Computed redesign of a nanobody against a bacterial sugar O-acetyltransferase

The target is a sugar O-acetyltransferase from bacteria, an enzyme of the family that transfers acetyl groups onto sugars; the sequence used here may be one domain of it. The binder is a nanobody, a single antibody domain that reaches its target mainly through three loops, CDR1, CDR2 and CDR3. Residues in both chains are numbered sequentially from the first one shown, not by an antibody scheme. Structures, contacts and verdicts on binding all come from computed models and their scores; nothing here was measured.

Target sequence: MKRFDDLLFRDQVRMRIFNQMYVYLIHMVQSFLNIMPPLLRNLGYRIMIRKIGKHVFFDYGVFVKFPWLVEIGDHVSVNRGAQFYSGFKHNNRIVLGNHVYVAPRVSFFAAGHDVNDLSELVGDDIVVGDYVWIGGGSIILPGVRIGEHSVVGAGSVVTKDIPPNSIAVGNPARVIKNKTNY

Starting nanobody sequence: EVQLVESGGGLVRAGGSLRLSCAASLRTDGLEVGRMGWFRQDPGKEREFVAAIRWDGGRTSYPDSVKGRFTISKDNARNAVYLQMNNLKPEDTAVYYCAVLVYNPELLLLEVYWGQGTQVTVSS

Co-folded model of the target and the binder:
């Protein structure tokens, strides 16, 4: 086995070069999709995404950095300007369940951005349950799990897990109401 | 600003156990701990991930090299994490660093802070 120092130094340089080349490539591909009619645009996203259900709609301006690390269930709406930052180095995934509404300009940050050891601490999977509504402009941080039937208010920064059947708002987002009543 | 205080290192024979402790002192109000973890570093090498625990929910992660031998745990009241290291091997000899990932909502920043390190030496 090669010395870790030598491999990591070369990998750090190669990772930066790879990232820039990949970012250019995926920017060009997704820019092309964004001038296509809806049918072709949605077909393009379906081909790129690893695991995707039925009745998923992608609006214009949606960005998916590493599509093979994104999984989407059935009946999901991904609105204009939504962003999916999955993480290549440690396979940080973004998983959306069924009947999820992703309002405009929602951002999912699952990736750590450091090529050193920090990405293992920073990056983590994002998992969204079924029947979740994510309000426009919200930011979902690494490792967040959003329970089913929950609502994220517009403009929220979600730093912690949101329990099922909850309404959460703010920066940082906090649960303000329980949707299940007896 | 965050200060980290590590303890619990030392010399132990192969097969033995050590328990490392790390406490975080959050000096700025409103900072939110996201995750805490442990890394280790041999002289002249890059730091190696050892263990992490998510502050919310307590999910843990380990690389294969330590899985089953090391256990990370937390104490929310003290903002502290512990690393129980069992069945230690000479390969585990390193300086162990505590790290904390903190969210600052005023700046919209995720920041990582490091401890000073504690030496763990495993003799044959």
């Amino acid at each position: 086995m090669k010395r870790f120092d030598d491999l990591l130094f070369r990998d750090q340089v190669r990772m930066r070069i790879f990232n820039q080349m990949y970012v250019y490539l995926i920017h060009m591909v997704q820019s092309f999709l964004n001038i296509m009619p809806p049918l072709l645009r949605n077909l393009g996203y379906r081909i790129m995404i690893r695991k995707i259900g039925k009745h998923v709609f992608f609006d214009y301006g949606v960005f998916v950095k590493f599509p093979w690390l994104v999984e989407i269930g059935d009946h999901v709406s991904v609105n204009r300007g939504a962003q999916f930052y999955s993480g290549f180095k440690h396979n940080n995934r973004i998983v959306l369940g069924n009947h999820v509404y992703v309002a405009p300009r929602v951002s999912f940050f699952a990736a750590g951005h450091d090529v050193n050891d920090l990405s293992e601490l920073v990056g983590d999977d994002i998992v969204v349950g079924d029947y979740v509504w994510i309000g426009g402009g919200s930011i979902i941080l690494p490792g967040v799990r959003i329970g089913e039937h929950s609502v994220v208010g517009a403009g929220s920064v979600v730093t912690k897990d949101i329990p099922p059947n909850s309404i959460a708002v703010g920066n940082p987002a906090r649960v303000i109401k329980n949707k299940t009543n007896y | 600003e965050v200060q980290l205080v590590e303890s619990g290192g030392g010399l132990v024979r192969a097969g033995g156990s050590l328990r490392l402790s790390c406490a975080a002192s959050l000096r700025t109000d409103g900072l939110e701990v996201g995750r805490m973890g442990w890394f280790r570093q041999d002289p002249g090498k890059e730091r190696e991930f050892v263990a992490a625990i998510r502050w919310d929910g307590g999910r843990t992660s380990y690389p294969d090299s330590v899985k089953g031998r090391f256990t990370i745990s937390k104490d929310n009241a003290r903002n502290a994490v512990y690393l129980q290291m069992n069945n230690l091997k000479p390969e585990d000899t390193a300086v162990y660093y505590c790290a904390v990932l903190v969210y600052n909502p005023e700046l919209l920043l995720l920041e990582v802070y490091w401890g000073q390190g504690t030496q763990v030496t495993v003799s044959s």

The site on the target combines a short helical stretch, Leu118 to Val122, with several loops and the strand residue Arg174. Leu118, Leu121 and Val122 offer a greasy surface, and Leu141 and Val157 offer another. Around them lie charges of both signs: Asp117, Glu120, Asp124 and Asp161 are acidic, while Arg145, Lys160 and Arg174 are basic.

In the starting model, the binder's CDR1 placed Glu32 in salt bridges with target Lys160 and Arg174, and Arg35 against the end of the helix. From CDR2, Arg54 and Arg59 both paired with target Asp161. CDR3 supplied Leu101, Tyr103, Pro105, Leu110 and Val112, with Tyr103 lying against Leu141, Val157 and Thr159 and hydrogen-bonding to Asn171.

The first mutant carried p.Arg35Ser + p.Asp56Glu + p.Leu101Ile. It was far inferior by the score, and the starting design stood. Arg35 had paired with target Asp124 and hydrogen-bonded to the backbone of Glu120, Leu121 and Gly123; Asp56 had bonded to the backbone of Asp161, and Leu101 had covered Leu121 and Val122. The mutant gave no reliable binding pose, so its new contacts cannot be read. Serine is too short and uncharged to replace arginine's salt bridge, which may have contributed, but the three mutations cannot be separated.

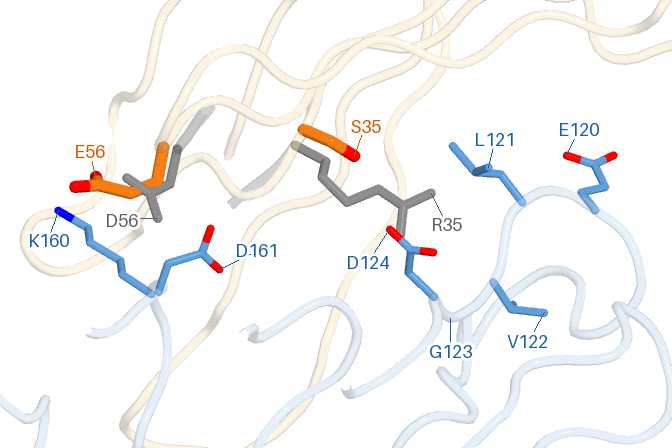
Close-up of p.Arg35Ser and p.Asp56Glu, with the old side chains gray, the new ones orange and target residues Glu120, Leu121, Val122, Gly123, Asp124, Lys160 and Asp161 blue. These views use one predicted model apiece and draw its polar contacts as dashes; the discussion ignores those that don't recur across predictions.

Next came p.Val112Ile alone, in CDR3. It is computed to be favorable, a plain gain, and it became the best design so far. Val112 had rested on target Leu118 and Leu121; Ile112 kept both and added Val122. The likely reason is size: one more carbon gives more greasy surface to share with a greasy patch.

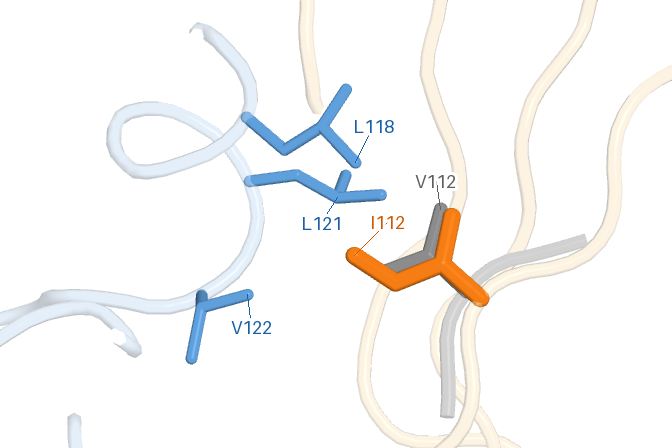
Close-up of p.Val112Ile beside target residues Leu118, Leu121 and Val122.

The following mutant changed CDR2 with p.Arg59Lys. A predicted loss followed, so Ile112 alone was carried forward. In that parent, Arg59 formed a salt bridge with target Asp124, hydrogen-bonded to the backbone of Gly143 and lay along Arg145 despite their matching charges. Lys59 kept only the salt bridge. Positive charge therefore seems not to be enough here; arginine's larger, flatter head group probably supports more contacts at once.

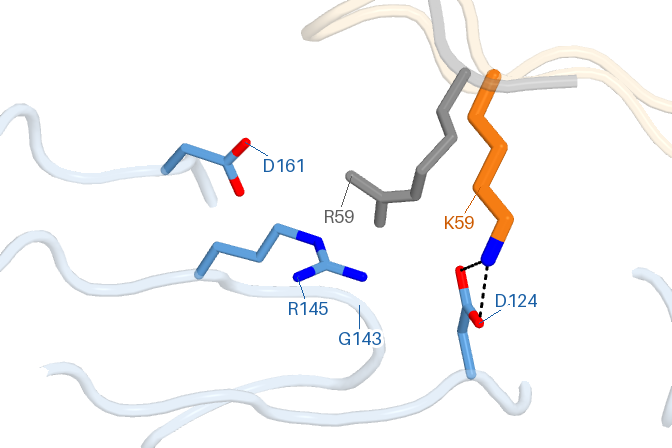
Close-up of p.Arg59Lys near target residues Asp124, Gly143, Arg145 and Asp161.

At the tip of CDR3, p.Pro105Ala was tested by itself. The score barely moved, and the best design so far was kept. Pro105 had touched target Asn171 and Pro172 and made a hydrogen bond to Asn171 through its own backbone. Ala105 retained only the packing on Asn171. The lost contacts were apparently worth little in the prediction.

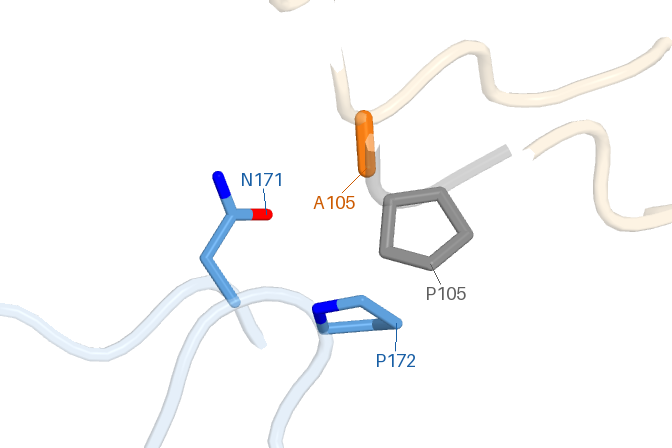
Close-up of p.Pro105Ala at target residues Asn171 and Pro172.

A triple mutant, p.Met36Trp + p.Arg59Asp + p.Pro105Leu, was then built. It underperforms in silico by a wide margin, leaving the best design so far in place. Met36 had only grazed target Leu121, whereas Arg59 had made the contacts with Asp124 and Gly143 described above. The model could not settle on a pose. Aspartate at 59 would face Asp124 with the same negative charge, a plausible source of trouble, though the bulky tryptophan or the leucine could also share the blame.

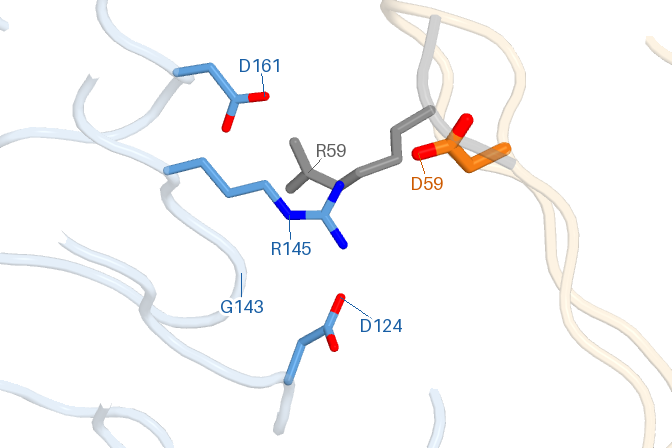
Close-up of p.Arg59Asp near target residues Asp124, Gly143, Arg145 and Asp161.

The single mutation p.Tyr103Met addressed the middle of CDR3. This mutant is predicted to bind much more weakly and was dropped. Tyr103 had packed on target Leu141, Val157 and Thr159 while hydrogen-bonding to Asn171; Met103 held on to Thr159 alone. Neighboring Leu108 moved onto Val157, without rescuing the score. Methionine is greasy but has neither an aromatic ring nor a hydroxyl, which probably explains the loss.

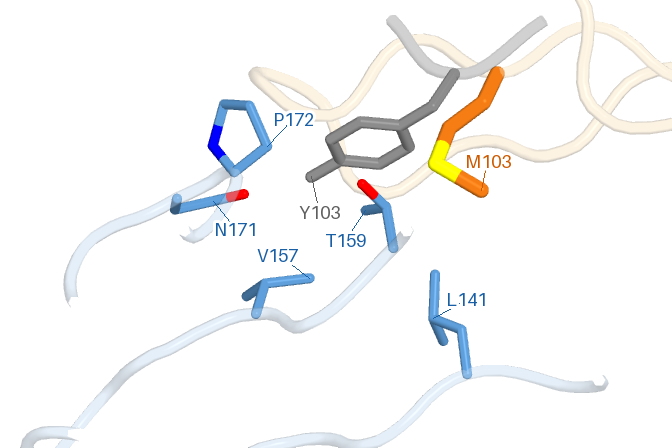
Close-up of p.Tyr103Met among target residues Leu141, Val157, Thr159, Asn171 and Pro172.

Three lysines arrived together in p.Glu32Lys + p.Asp56Lys + p.Leu101Lys. The predicted loss was large, and the parent remained the best design so far. Glu32 had bridged target Lys160 and Arg174, Asp56 had packed on Lys160, and Leu101 had covered Leu121 and Val122. No dependable pose emerged. Lysine at 32 would set positive charge against positive charge, and lysine at 101 would bring charge to a greasy patch; either could hurt, but the mutant does not show which did.

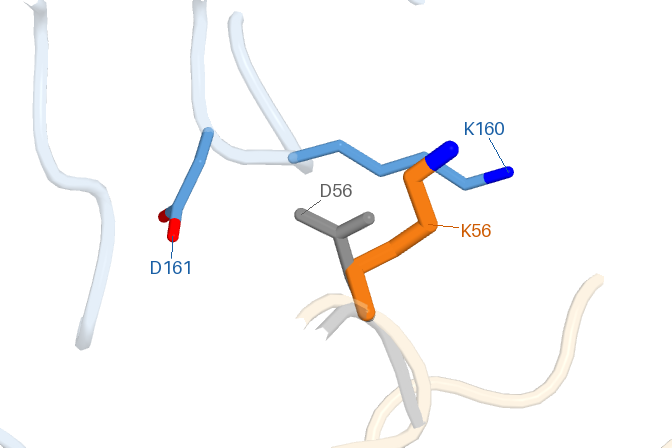
Close-up of p.Asp56Lys near target residues Lys160 and Asp161, with the mutant laid onto the earlier design's pose.

In CDR1, p.Met36Gly was made alone. By the score it was inferior, and it was not kept. Yet Met36 had made only slight contact with target Leu121, and so did Gly36. The contacts do not account for the result.

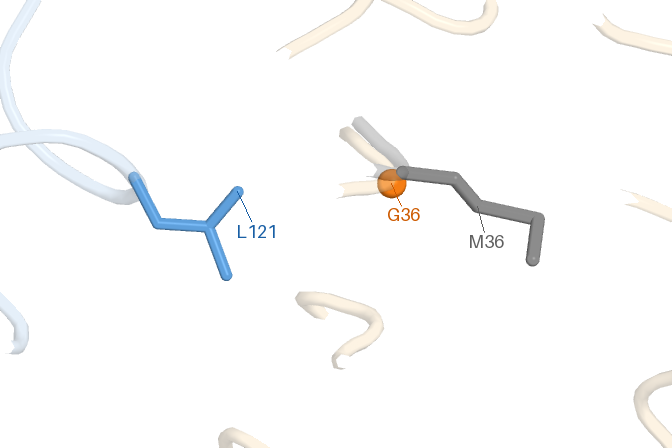
Close-up of p.Met36Gly beside target residue Leu121.

Position 103 came up again with p.Tyr103Thr. The mutant was computed to be strongly unfavorable, and the best design so far did not change. Its pose could not be trusted, so the fate of Tyr103's contacts with target Leu141, Val157, Thr159 and Asn171 is unknown. Threonine does carry a hydroxyl, but it is much smaller and has no ring, so it probably cannot fill the same space.

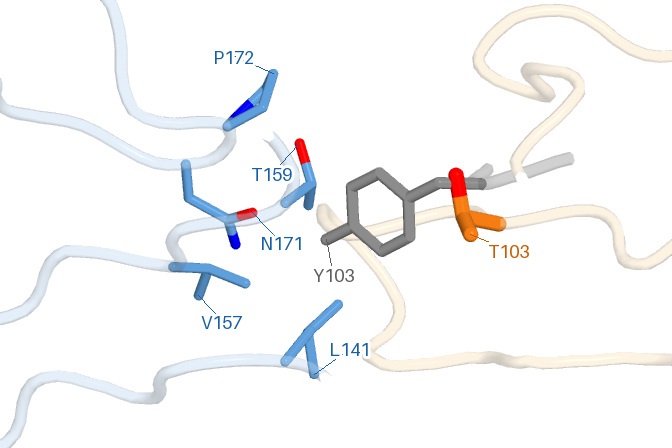
Close-up of p.Tyr103Thr among target residues Leu141, Val157, Thr159, Asn171 and Pro172.

The next mutant combined p.Gly34Leu + p.Trp55Ile + p.Leu108Ile. It outperforms its parent in silico, a plain gain, and all three mutations were carried forward with Ile112. Gly34 had made no steady contact; Leu34 packed on target Thr159. Residue 55 had no steady contact before or after, and residue 108 went from grazing Val157 and Asn171 to grazing Asn171 only. The new side chain at 34 is the clearest visible addition, but the gain belongs to the trio.

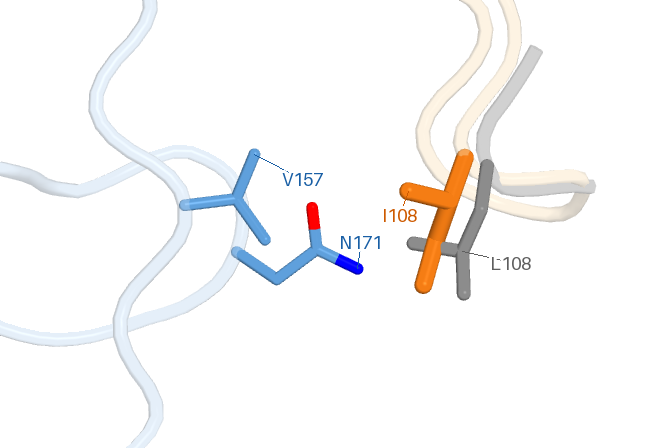
Close-up of p.Leu108Ile near target residues Val157 and Asn171.

On that new parent, p.Leu34Gln + p.Gly37Ile + p.Arg54Ser was tried. It fell far behind by the score and was set aside. Gln34 took up hydrogen bonds to the backbone of target Pro142 and Thr159, the same partners Arg54 had held, while Ser54 made no steady contact and the salt bridge from 54 to Asp161 vanished. The whole pose shifted, and Arg35 gave up its contacts with Glu120 and Leu121. Losing arginine's charge and reach at 54 is a reasonable suspect, though not an isolated one.

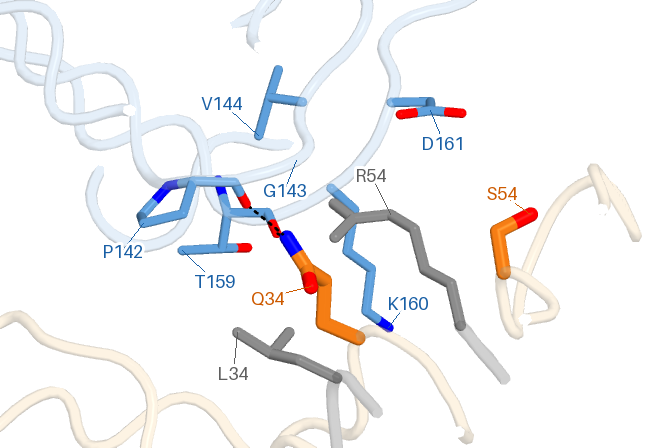
Close-up of p.Arg54Ser and p.Leu34Gln near target residues Pro142, Gly143, Val144, Thr159, Lys160 and Asp161.

Another triple, p.Gly37Leu + p.Pro105Met + p.Ile108Leu, followed. It is predicted to bind more weakly than the best design so far, which therefore stayed. Leu37 gained packing on target Val122, while Met105 kept Pro172 but lost both contacts with Asn171. Leu108 grazed Asn171 just as Ile108 had. Elsewhere, Arg35 let go of Glu120 and Leu121. Added greasy bulk evidently did not pay for itself in this combination.

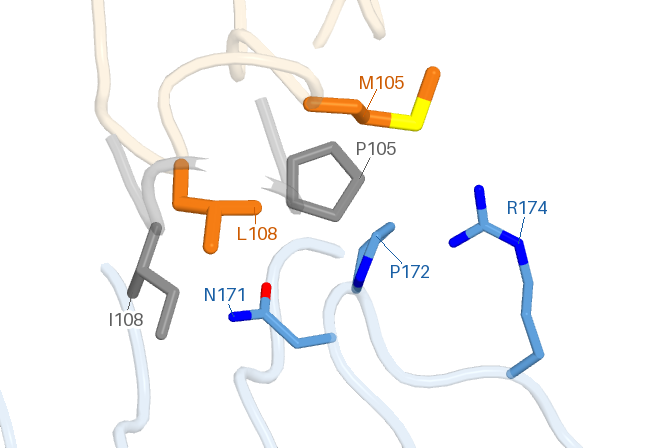
Close-up of p.Pro105Met and p.Ile108Leu near target residues Asn171, Pro172 and Arg174.

Then p.Glu32Tyr + p.Arg59Asn + p.Tyr103Trp were introduced together. The outcome was a large predicted loss, with no change to the parent. Trp103 preserved most of Tyr103's contacts, including the hydrogen bond to target Asn171, and gave up only Pro172. Tyr32, by contrast, kept just Pro172, and Asn59 merely grazed Arg145. Both replacements are uncharged and cannot form the salt bridges made by Glu32 and Arg59, which may weigh more here than the change at 103.

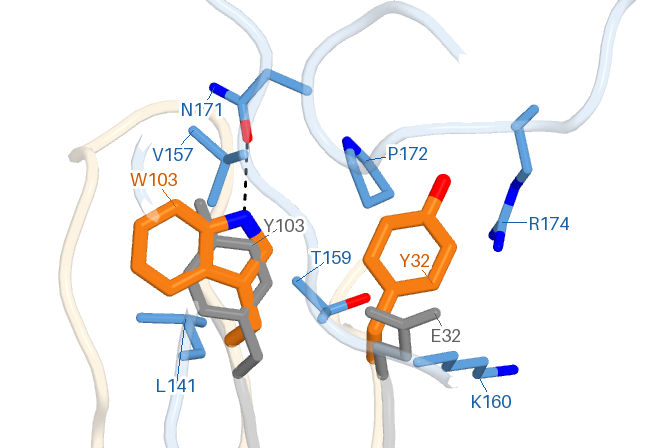
Close-up of p.Tyr103Trp and p.Glu32Tyr among target residues Leu141, Val157, Thr159, Lys160, Asn171, Pro172 and Arg174.

A mutant with p.Arg35Met + p.Tyr103Ile + p.Leu110Asn came next. It was far inferior by the score and went no further. Arg35 had hydrogen-bonded to the backbone of target Glu120, Leu121 and Gly123, Tyr103 had held its usual cluster, and Leu110 had only brushed Val122, Leu141 and Pro142. The pose was unreliable. Neither methionine nor isoleucine can supply side-chain hydrogen bonds like those lost at 35 and 103, a likely but unseparated cause.

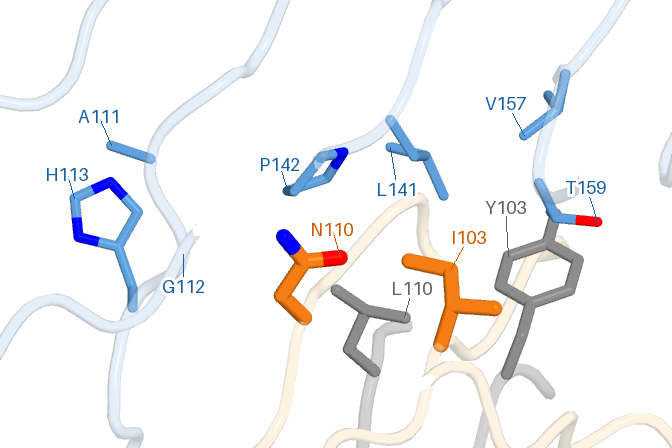
Close-up of p.Tyr103Ile and p.Leu110Asn near target residues Ala111, Gly112, His113, Leu141, Pro142, Val157 and Thr159.

The trio p.Asp56Asn + p.Ala99Ser + p.Ile112Thr was modelled after that. Its score was level with the parent's, so nothing was carried forward. Asn56 kept the packing on target Lys160 and the hydrogen bond to the backbone of Asp161, without a negative charge facing Asp161. Ser99 packed on Leu118. Thr112 gave up Leu121 and Val122 but gained hydrogen bonds with Asp114 and Asn116. Polar contacts may have made up for the greasy ones lost.

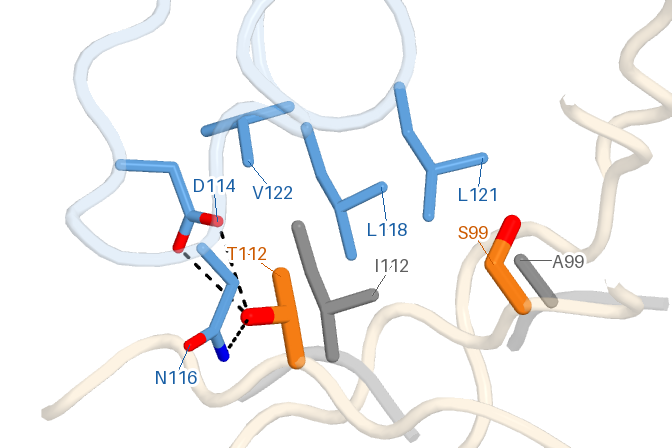
Close-up of p.Ile112Thr and p.Ala99Ser near target residues Asp114, Asn116, Leu118, Leu121 and Val122.

With the parent now changed, p.Pro105Ala was examined once more. Again there was no real difference, and the best design so far was retained. This time Ala105 kept the backbone hydrogen bond to target Asn171 but lost the packing on Asn171 and Pro172. The proline side chain seems to add little to the prediction.

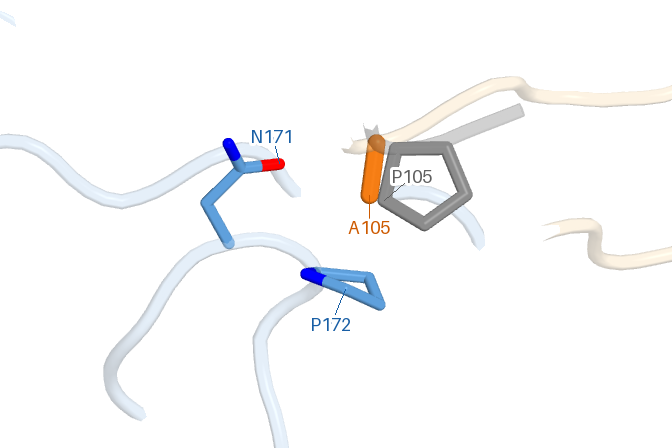
Close-up of p.Pro105Ala at target residues Asn171 and Pro172 in the later parent.

Two tryptophans featured in p.Glu32Trp + p.Arg59Asn + p.Val100Trp. The mutant is computed to be highly unfavorable and was discarded. Trp32 still hydrogen-bonded to target Thr159 and spread over Thr159, Lys160, Pro172 and Arg174, but it could not form Glu32's salt bridges. Asn59 and Trp100 made no steady contact, and Arg54 lost its hold on Pro142, Gly143 and Thr159. Broad aromatic packing at 32 did not offset the combined losses.

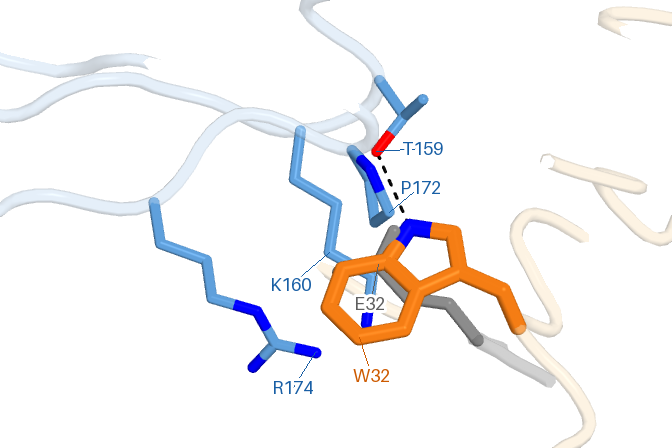
Close-up of p.Glu32Trp near target residues Thr159, Lys160, Pro172 and Arg174.

The last mutant brought p.Ala99Tyr + p.Val100Lys + p.Ile108Val. It underperforms in silico, and the parent held its place. Val108 gained packing on target Val157, but Tyr99 and Lys100 made no steady contact where Ala99 and Val100 had grazed Leu121. Arg35 also lost its contacts with Glu120 and Leu121. A bulky ring and a charge beside a greasy patch may have disturbed the fit, though the model cannot divide the blame.

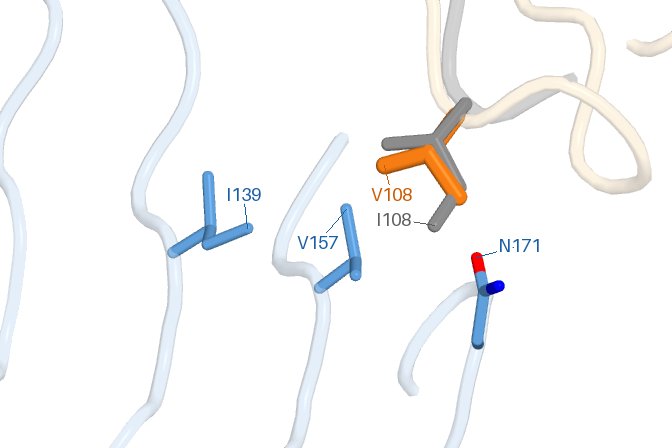
Close-up of p.Ile108Val near target residues Ile139, Val157 and Asn171.

The overall best was therefore the mutant carrying p.Gly34Leu + p.Trp55Ile + p.Leu108Ile on top of p.Val112Ile. It is predicted to bind far more tightly than the starting design, with a confidently modelled interface.

Final nanobody sequence: EVQLVESGGGLVRAGGSLRLSCAASLRTDGLEVLRMGWFRQDPGKEREFVAAIRIDGGRTSYPDSVKGRFTISKDNARNAVYLQMNNLKPEDTAVYYCAVLVYNPELILLEIYWGQGTQVTVSS

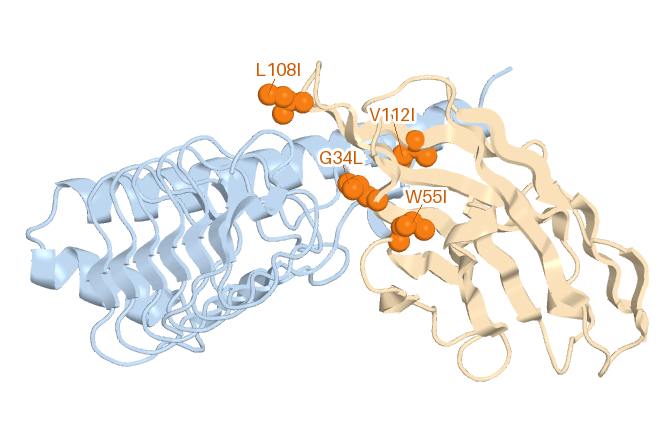
The whole final complex, with the target pale blue, the binder pale orange and the side chains that differ from the start shown as orange spheres.

What does this target want from a binder? The predictions most clearly favor tyrosine at 103, an aromatic ring with a hydroxyl set among Leu141, Val157, Thr159 and Asn171. Methionine and threonine each cost a great deal alone; isoleucine and tryptophan appeared only in losing combinations, so tryptophan's own effect remains open.

They also favor matching the target's charges. Arginine at 59 suits the acidic Asp124 and the nearby loop, and even lysine was worse. Glutamate at 32 opposite Lys160 and Arg174, and arginines at 35 and 54, look valuable too, but every mutant that replaced them carried other mutations. Asp56 may be less strict, since asparagine was tolerated in company.

Against Leu118, Leu121 and Val122, a greasy side chain at 112 works well, and isoleucine beat valine directly. Threonine there was tolerated in a trio, so a polar alternative is not excluded. Leucine at 34 belongs to a successful trio, without separate proof of its worth. Position 105 is forgiving: alanine matched proline twice.

The predictions advise against giving up the ring at 103 or trimming Arg59. Reversing charge at 32 or 59, and placing bulk or charge at 99 and 100, look risky, though those cases were never isolated. Met36 is a caution of another kind: glycine there was worse alone, for reasons the contacts do not reveal.